The starting design was a 74-residue helical minibinder, modelled against a GAF domain-containing protein from Pseudomonadota. Its third helix lay across the site, with the second and fourth helices supplying contacts on either side.

The target sequence was: MSNSNPNVILPALASVASALQEGQPAEVVWETIEQALTQVYGQRLFTVLAYDEQSSRLGRLHSNRPDINPVGGFKRVTRSMWADHVLHRGDMFIGSTREDIKAVFSEYEVLWSIGCESVLNIPVRKNGVTIGTMNLLAGAGQYDHADVRLALVFAQLAVVPLEASLDRLRELGEPDHMEQV

The binder began as: MDNLEELAEIFREEGVSEEDIEEMRAALETGDPKEQAQNALFFILFQQREKGINSERIRQLRDFLEDLIDFLSQ

In silico complex, binder last:
């Protein structure tokens, strides 16, 4: 359920900005962004992915359910309509139903088992290039009226920590297996 | 005719634009059968939601793709 109350939105934005200003470790920054986005949009599952456009590789940087969405990997992305929409064009995506989850995620049955029947994919872009995504999943219809302009603001706050994490992934160069989301 | 060409012809007959059909073709050029079915389902859901293309045949195709994905996930 999305929240449009300025008394929720402004402190959520400020908390993320404060964590960035103080140079908190990446893990703390992702947890702060997770909590901020939860207060504004709600979620059952939150993930952050890094995307390297040049190599077409995607790696999971953060998950609030690492037991089902393990952190790690830096794996080549399979061509898809979803990837074209979210990664290449950099458009927000809202899937409203269980069928949308089935269409997008290879592990849709696991996602359904924890009540994930809708998704908001928030591309994070710098200079017109997607460098990752922040992803929220919840019950059906949760994001149908989500404020995507506000999501853009949160995405821009995530650019610096996401870039730093992506650079680290590129330096490690380790292959891994990763599911979408 | 393979499954991709058959699918494209169905979409053309239902009034899906050639631009959208070509985008679908490019996106489905690779991937295993489950990934292809999932991507086709994504395309149908987009056509229904954003373009209002929702004939009985399109709904039957959606249902078929959902069943196919279930089968390929076993």
């Amino acid at each position: 359920m999305s929240n449009s109350n300025p008394n929720v939105i402004l402190p959520a934005l400020a908390s993320v900005a404060s964590a960035l200003q103080e140079g908190q470790p990446a893990e703390v920054v992702w947890e702060t962004i997770e909590q901020a986005l939860t207060q504004v949009y709600g979620q059952r599952l939150f993930t952050v992915l890094a995307y390297d456009e040049q190599s077409s590789r995607l790696g999971r940087l953060h998950s609030n359910r690492p037991d089902i969405n393990p952190v790690g990997g830096f794996k080549r992305v399979t061509r898809s309509m979803w990837a074209d929409h979210v990664l290449h064009r950099g458009d927000m995506f809202i899937g409203s139903t269980r069928e949308d989850i089935k269409a997008v995620f290879s592990e849709y049955e696991v996602l359904w088992s924890i009540g994930c029947e809708s998704v908001l994919n928030i591309p994070v872009r710098k200079n017109g290039v997607t460098i990752g995504t922040m992803n929220l999943l919840a019950g059906a219809g949760q994001y149908d009226h989500a404020d995507v302009r506000l999501a853009l603001v949160f995405a821009q706050l995530a650019v610096v920590p996401l870039e730093a994490s992506l650079d680290r992934l590129r330096e490690l160069g380790e292959p891994d297996h990763m599911e979408q989301v | 005719m393979d499954n991709l060409e058959e699918l494209a012809e169905i979409f053309r007959e239902e009034g899906v634009s050639e631009e959208d059909i070509e985008e679908m073709r490019a996106a489905l050029e690779t991937g295993d059968p489950k990934e292809q079915a999932q991507n086709a389902l994504f395309f149908i859901l987009f056509q229904q939601r954003e373009k209002g293309i929702n004939s009985e045949r399109i709904r039957q195709l959606r249902d078929f793709l959902e069943d196919l994905i279930d089968f390929l996930s076993q």

Every structure here was predicted, and every effect on binding was judged from those computed complexes rather than measured.

On helix 3, the binder's F42 sat among the target's M81, W82, F93 and V104. Helix 2 also leaned against the target's M81, while helix 4 met the target's K102 and Y108. Each mutant was made from the working design, meaning the best so far, and compared with it.

We began with L41I, in helix 3, where the leucine rested against the target's K102 and A103. The predicted effect on binding was strongly detrimental. Isoleucine kept A103 but lost K102, and contacts shifted elsewhere, with some gained and the hydrogen bond from the binder's K34 to the target's S106 backbone among those lost. Branching close to the backbone probably fitted this spot poorly.

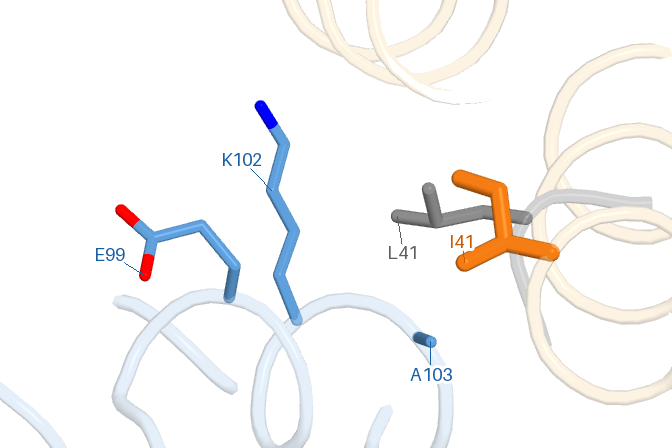
L41I is shown with the old side chain in gray, the new one in orange, and the target's E99, K102 and A103 in blue. Each close-up shows one of several predicted models, with close polar atoms joined by dashes; the text goes by what most predictions agree on, which may be fewer bonds.

M24G removed a helix 2 side chain that only grazed the target's M81. This mutant was likely on par with the working design in modelled binding, and it was set aside. Glycine stayed at the fringe of M81, which suggested that the methionine had contributed little to the interface.

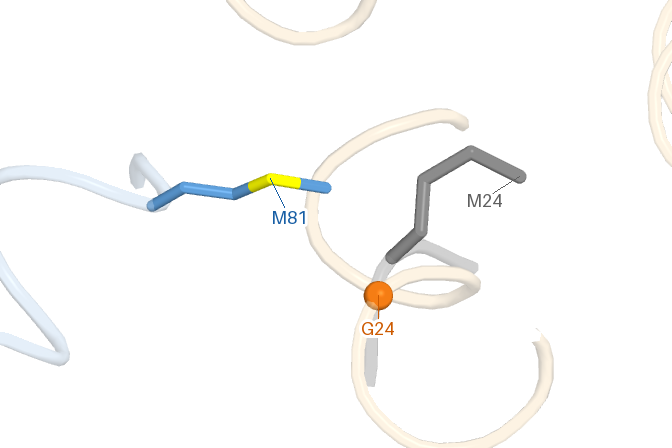
M24G is shown beside the target's M81.

I69L changed a helix 4 residue that lay against the target's K102 and Y108. Predicted binding was much lower. Leucine touched K102 but no longer Y108, and the binder's N39 lost its packing against the target's M81. The two side chains are equally large, so isoleucine's shape was probably what let it reach the aromatic ring.

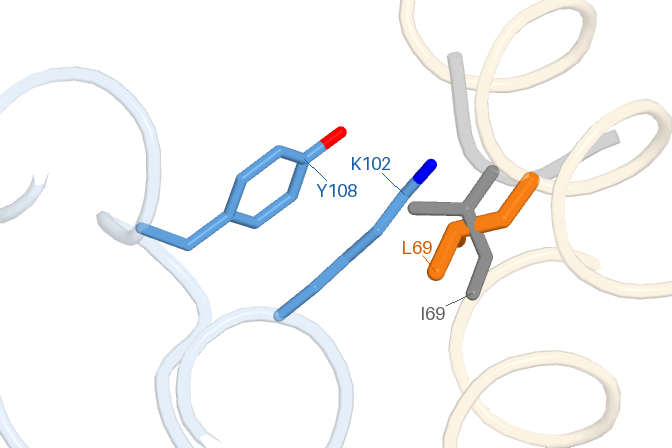
I69L is shown with the target's K102 and Y108.

R49A replaced the helix 3 arginine that formed a salt bridge with the target's D100. This sequence was predicted to bind more loosely. Alanine made no lasting contact with the target. A new contact between the binder's F46 and the target's H85 apparently could not make up for the missing charge pair.

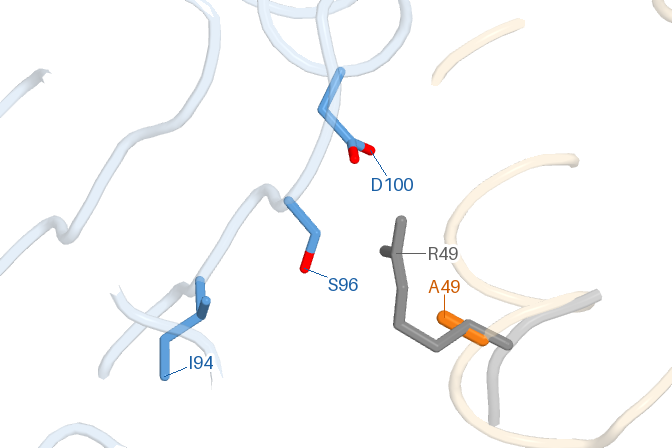
R49A appears with the target's I94, S96 and D100.

A26S added a hydroxyl on helix 2, where alanine just brushed the target's R79. The computed effect on binding was neutral. Serine hardly engaged the arginine either, probably because it was too short, and the edit was not kept.

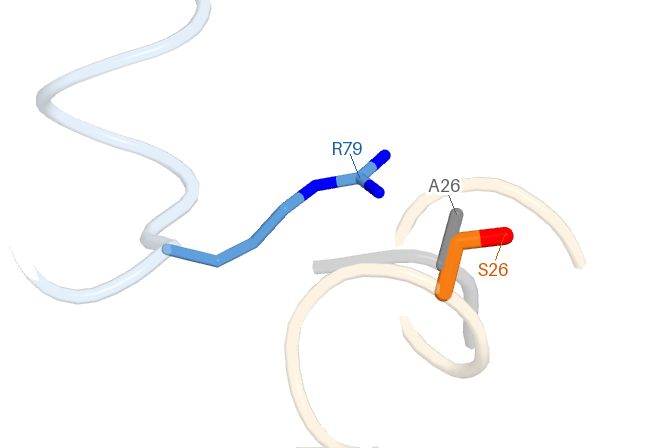
A26S is shown near the target's R79.

A26E put an acid in place of the same alanine, at the edge of the target's R79. The prediction again came out about level with the working design, which stayed unchanged. Glutamate did form a salt bridge with R79, but the binder's A27 and N39 lost their packing against the target's M81. The gain and the losses may have cancelled.

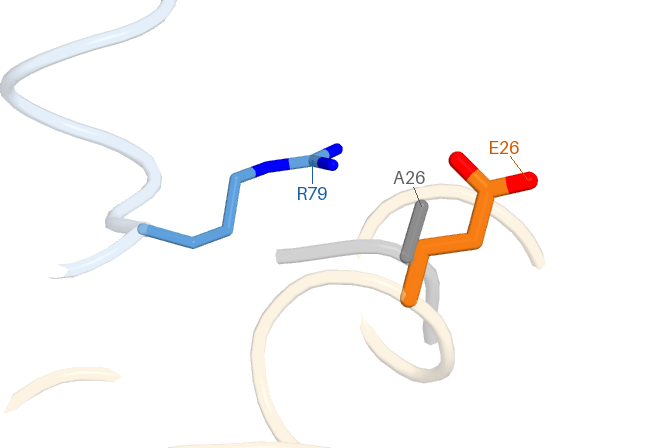
A26E is shown near the target's R79.

E66M changed a helix 4 glutamate that touched the target's K102, hydrogen-bonded to it through its own backbone, and sat close to the target's negatively charged E99. Predicted binding was higher, and the edit entered the working design. Methionine kept both interactions with K102 and now lay against E99. The likely reason was that a long, uncharged side chain relieved the repulsion while preserving the packing.

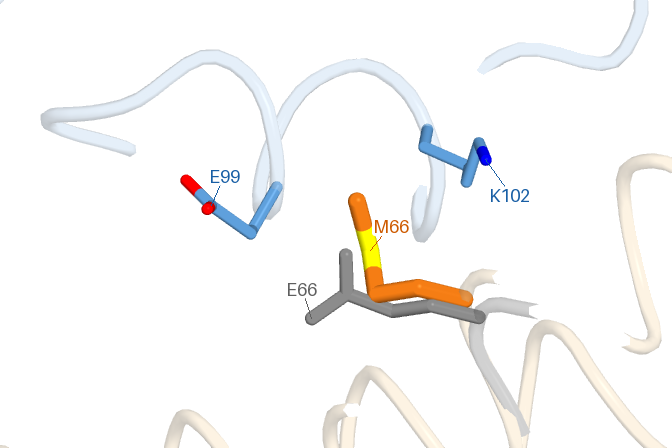
E66M appears with the target's E99 and K102.

A27V enlarged a helix 2 alanine that touched the target's M81. The sequence was predicted to bind more tightly, so A27V was carried forward alongside E66M. Valine reached the target's R79 and S80 as well as M81, and the binder's N39 regained packing against M81 that it had lost with E66M. The extra methyl groups seemed to fill space beside the target's loop.

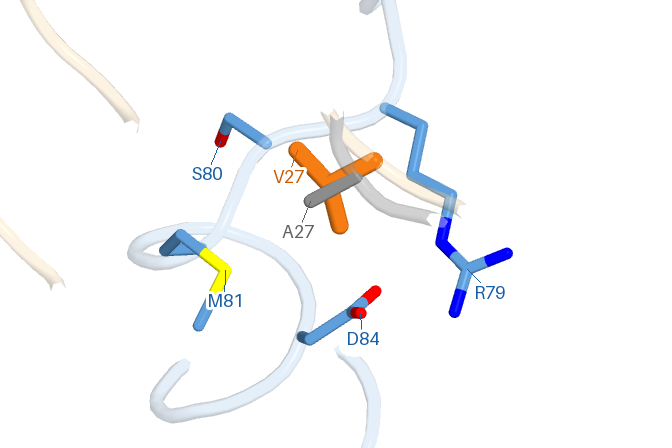
A27V is shown with the target's R79, S80, M81 and D84.

E22A trimmed a helix 2 glutamate that had no consistent contact with the target. Its predicted effect was neutral, and it was not adopted. Alanine found no partner either, as one would expect for a position outside the interface.

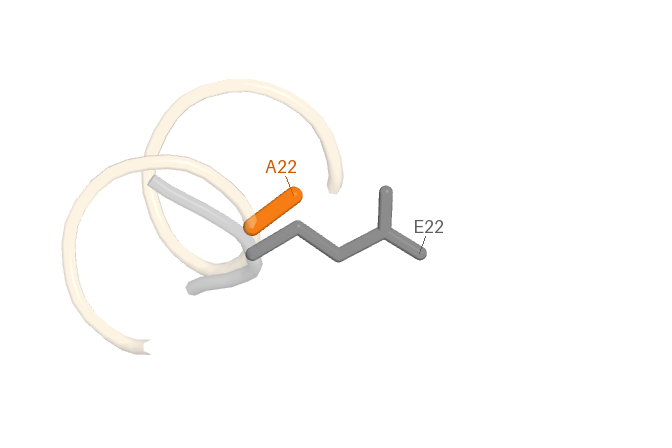
E22A is shown with no target residue close enough to draw.

Q38E swapped an amide for an acid in helix 3, where glutamine hydrogen-bonded to the backbone of the target's K102 and F105 and rested on A103. The modelled binder was likely looser than the working design. Glutamate only skimmed this region, and the hydrogen bonds from the binder's K34 and S73 to the target's S106 and Y108 also disappeared. A charged carboxylate cannot donate hydrogen bonds to backbone carbonyls, which probably explained the loss.

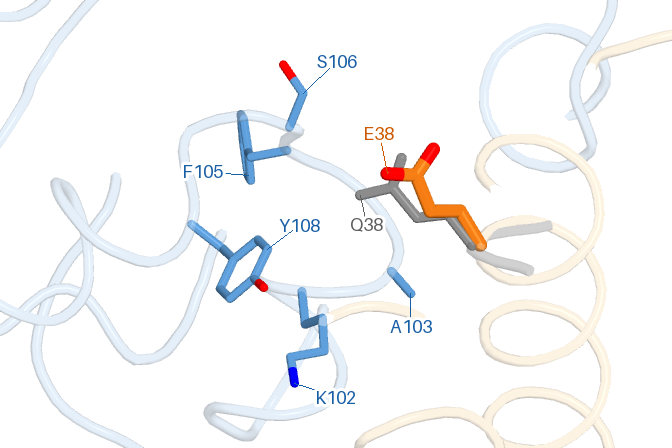
Q38E appears among the target's K102, A103, F105, S106 and Y108.

E23Y replaced a helix 2 glutamate that touched the target's M81, formed a salt bridge with its R89, and lay near the like charge of its D84. Computed binding was higher, and E23Y joined the working design. Tyrosine gave up the salt bridge, but it lay against M81 and D84 and hydrogen-bonded to D84. Elsewhere, the binder's M24, E35 and F42 gained contacts with the target's M81, T78 and A103, respectively. Turning a repulsion into a hydrogen bond, with a broad ring for packing, plausibly outweighed the lost charge pair.

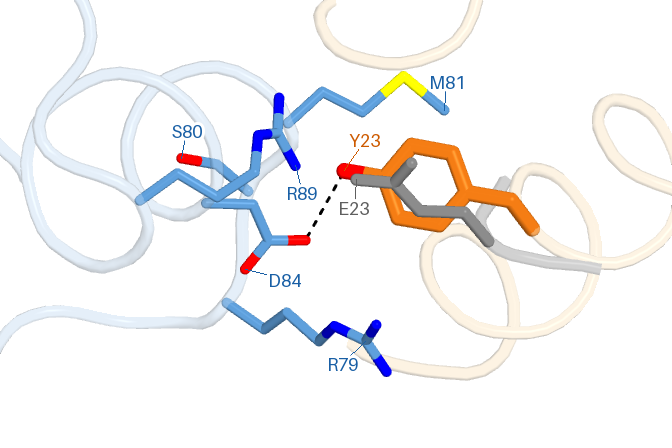
E23Y is shown with the target's R79, S80, M81, D84 and R89.

D70Q neutralized a helix 4 aspartate that formed a salt bridge with the target's K102 and a hydrogen bond with its Y108, close to its acidic E109. The sequence was predicted to bind about as tightly as before, and aspartate stayed. Glutamine hydrogen-bonded to K102 and E109 instead, so relief from repulsion may have balanced the interactions it gave up.

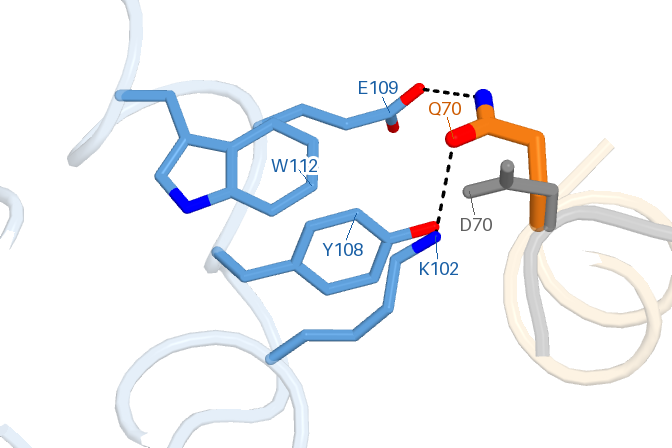
D70Q appears with the target's K102, Y108, E109 and W112.

N39E introduced a charge in helix 3, where asparagine touched the target's S80 and hydrogen-bonded to the backbone of its M81. The modelled effect on binding was neutral, and the edit was left out. Glutamate kept both contacts, presumably because either side chain could accept that hydrogen bond, although the binder's E35 lost its bond to the target's T78.

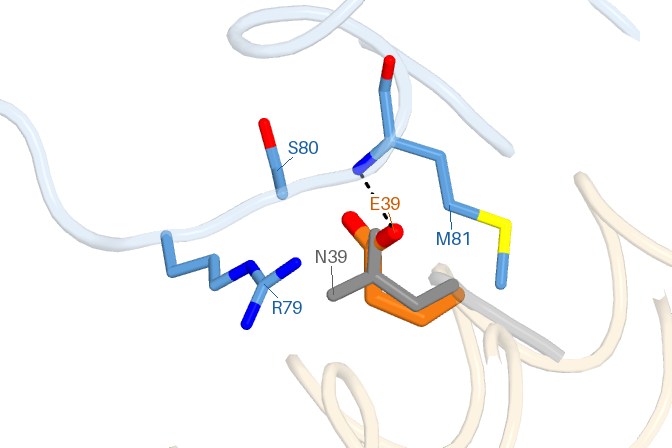
N39E is shown beside the target's R79, S80 and M81.

Q38I put a hydrophobic residue in place of the glutamine that bonded to the backbone of the target's K102 and F105. The prediction pointed to a looser binder than the working design. Isoleucine retained only the contact with the target's A103, and the binder's K34 again let go of the target's S106. Like glutamate, isoleucine lacked a side-chain donor, which was the likely common cause.

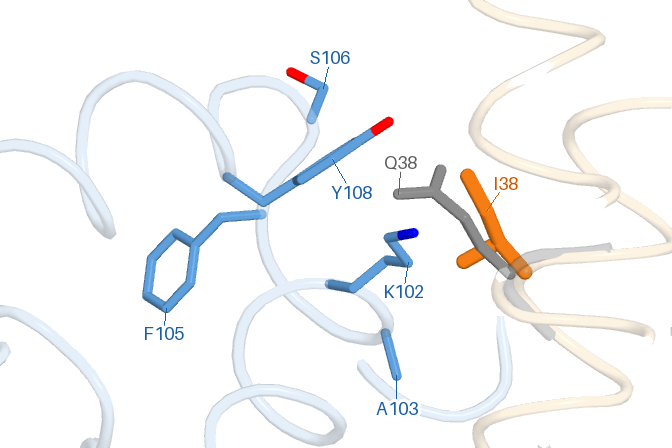
Q38I appears among the target's K102, A103, F105, S106 and Y108.

L41I was then made in the updated working design, where leucine still rested against the target's K102 and A103. Predicted binding was lower, and leucine stayed. Isoleucine once more lost K102, and the hydrogen bonds from the binder's K34 and E35 went too, despite new contacts farther along helix 3. The same pattern in two backgrounds suggested a preference for leucine's shape.

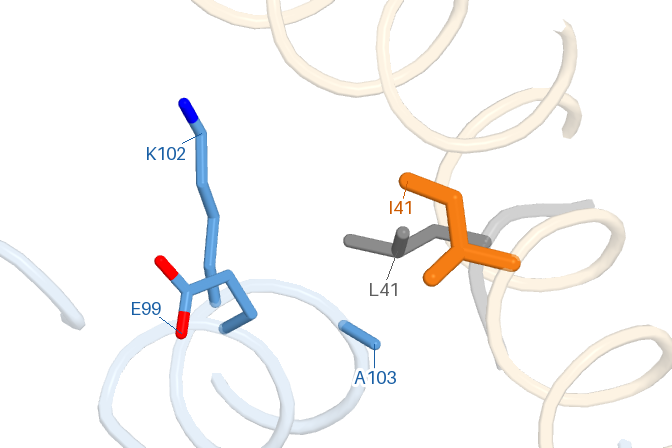
L41I is shown with the target's E99, K102 and A103.

The best design overall was E23Y+A27V+E66M. Its interface was confidently modelled, and its predicted binding was far better than that of the starting design.

Its sequence was: MDNLEELAEIFREEGVSEEDIEYMRAVLETGDPKEQAQNALFFILFQQREKGINSERIRQLRDFLMDLIDFLSQ

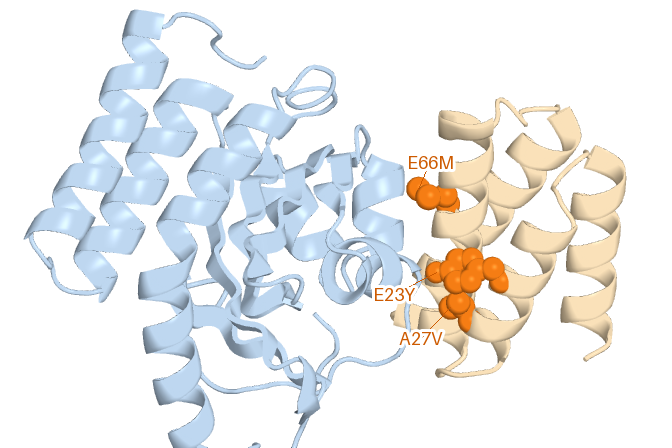
The whole final complex is shown with the target in pale blue, the binder in pale orange, and the side chains changed by E23Y+A27V+E66M as orange spheres.

So what did this target want from a binder? Along helix 3, the predictions favored glutamine at 38 to bond with the target's backbone, leucine at 41 to reach the target's K102, and arginine at 49 to pair with its D100. The binder's F42 occupied the hydrophobic patch, though no edit tested it. On helix 4, they favored isoleucine at 69 against the target's Y108 and a long, uncharged side chain at 66 beside its E99. On helix 2, they favored valine at 27 against the target's loop and M81, and a hydrogen-bonding aromatic at 23 beside its D84. Binder positions 22, 24, 26, 39 and 70 tolerated the edits tried, without a clear gain.

The predictions argued against acids at binder positions 23 and 66, against losing the donor at 38 or the arginine at 49, and against treating leucine and isoleucine as interchangeable at 41 and 69.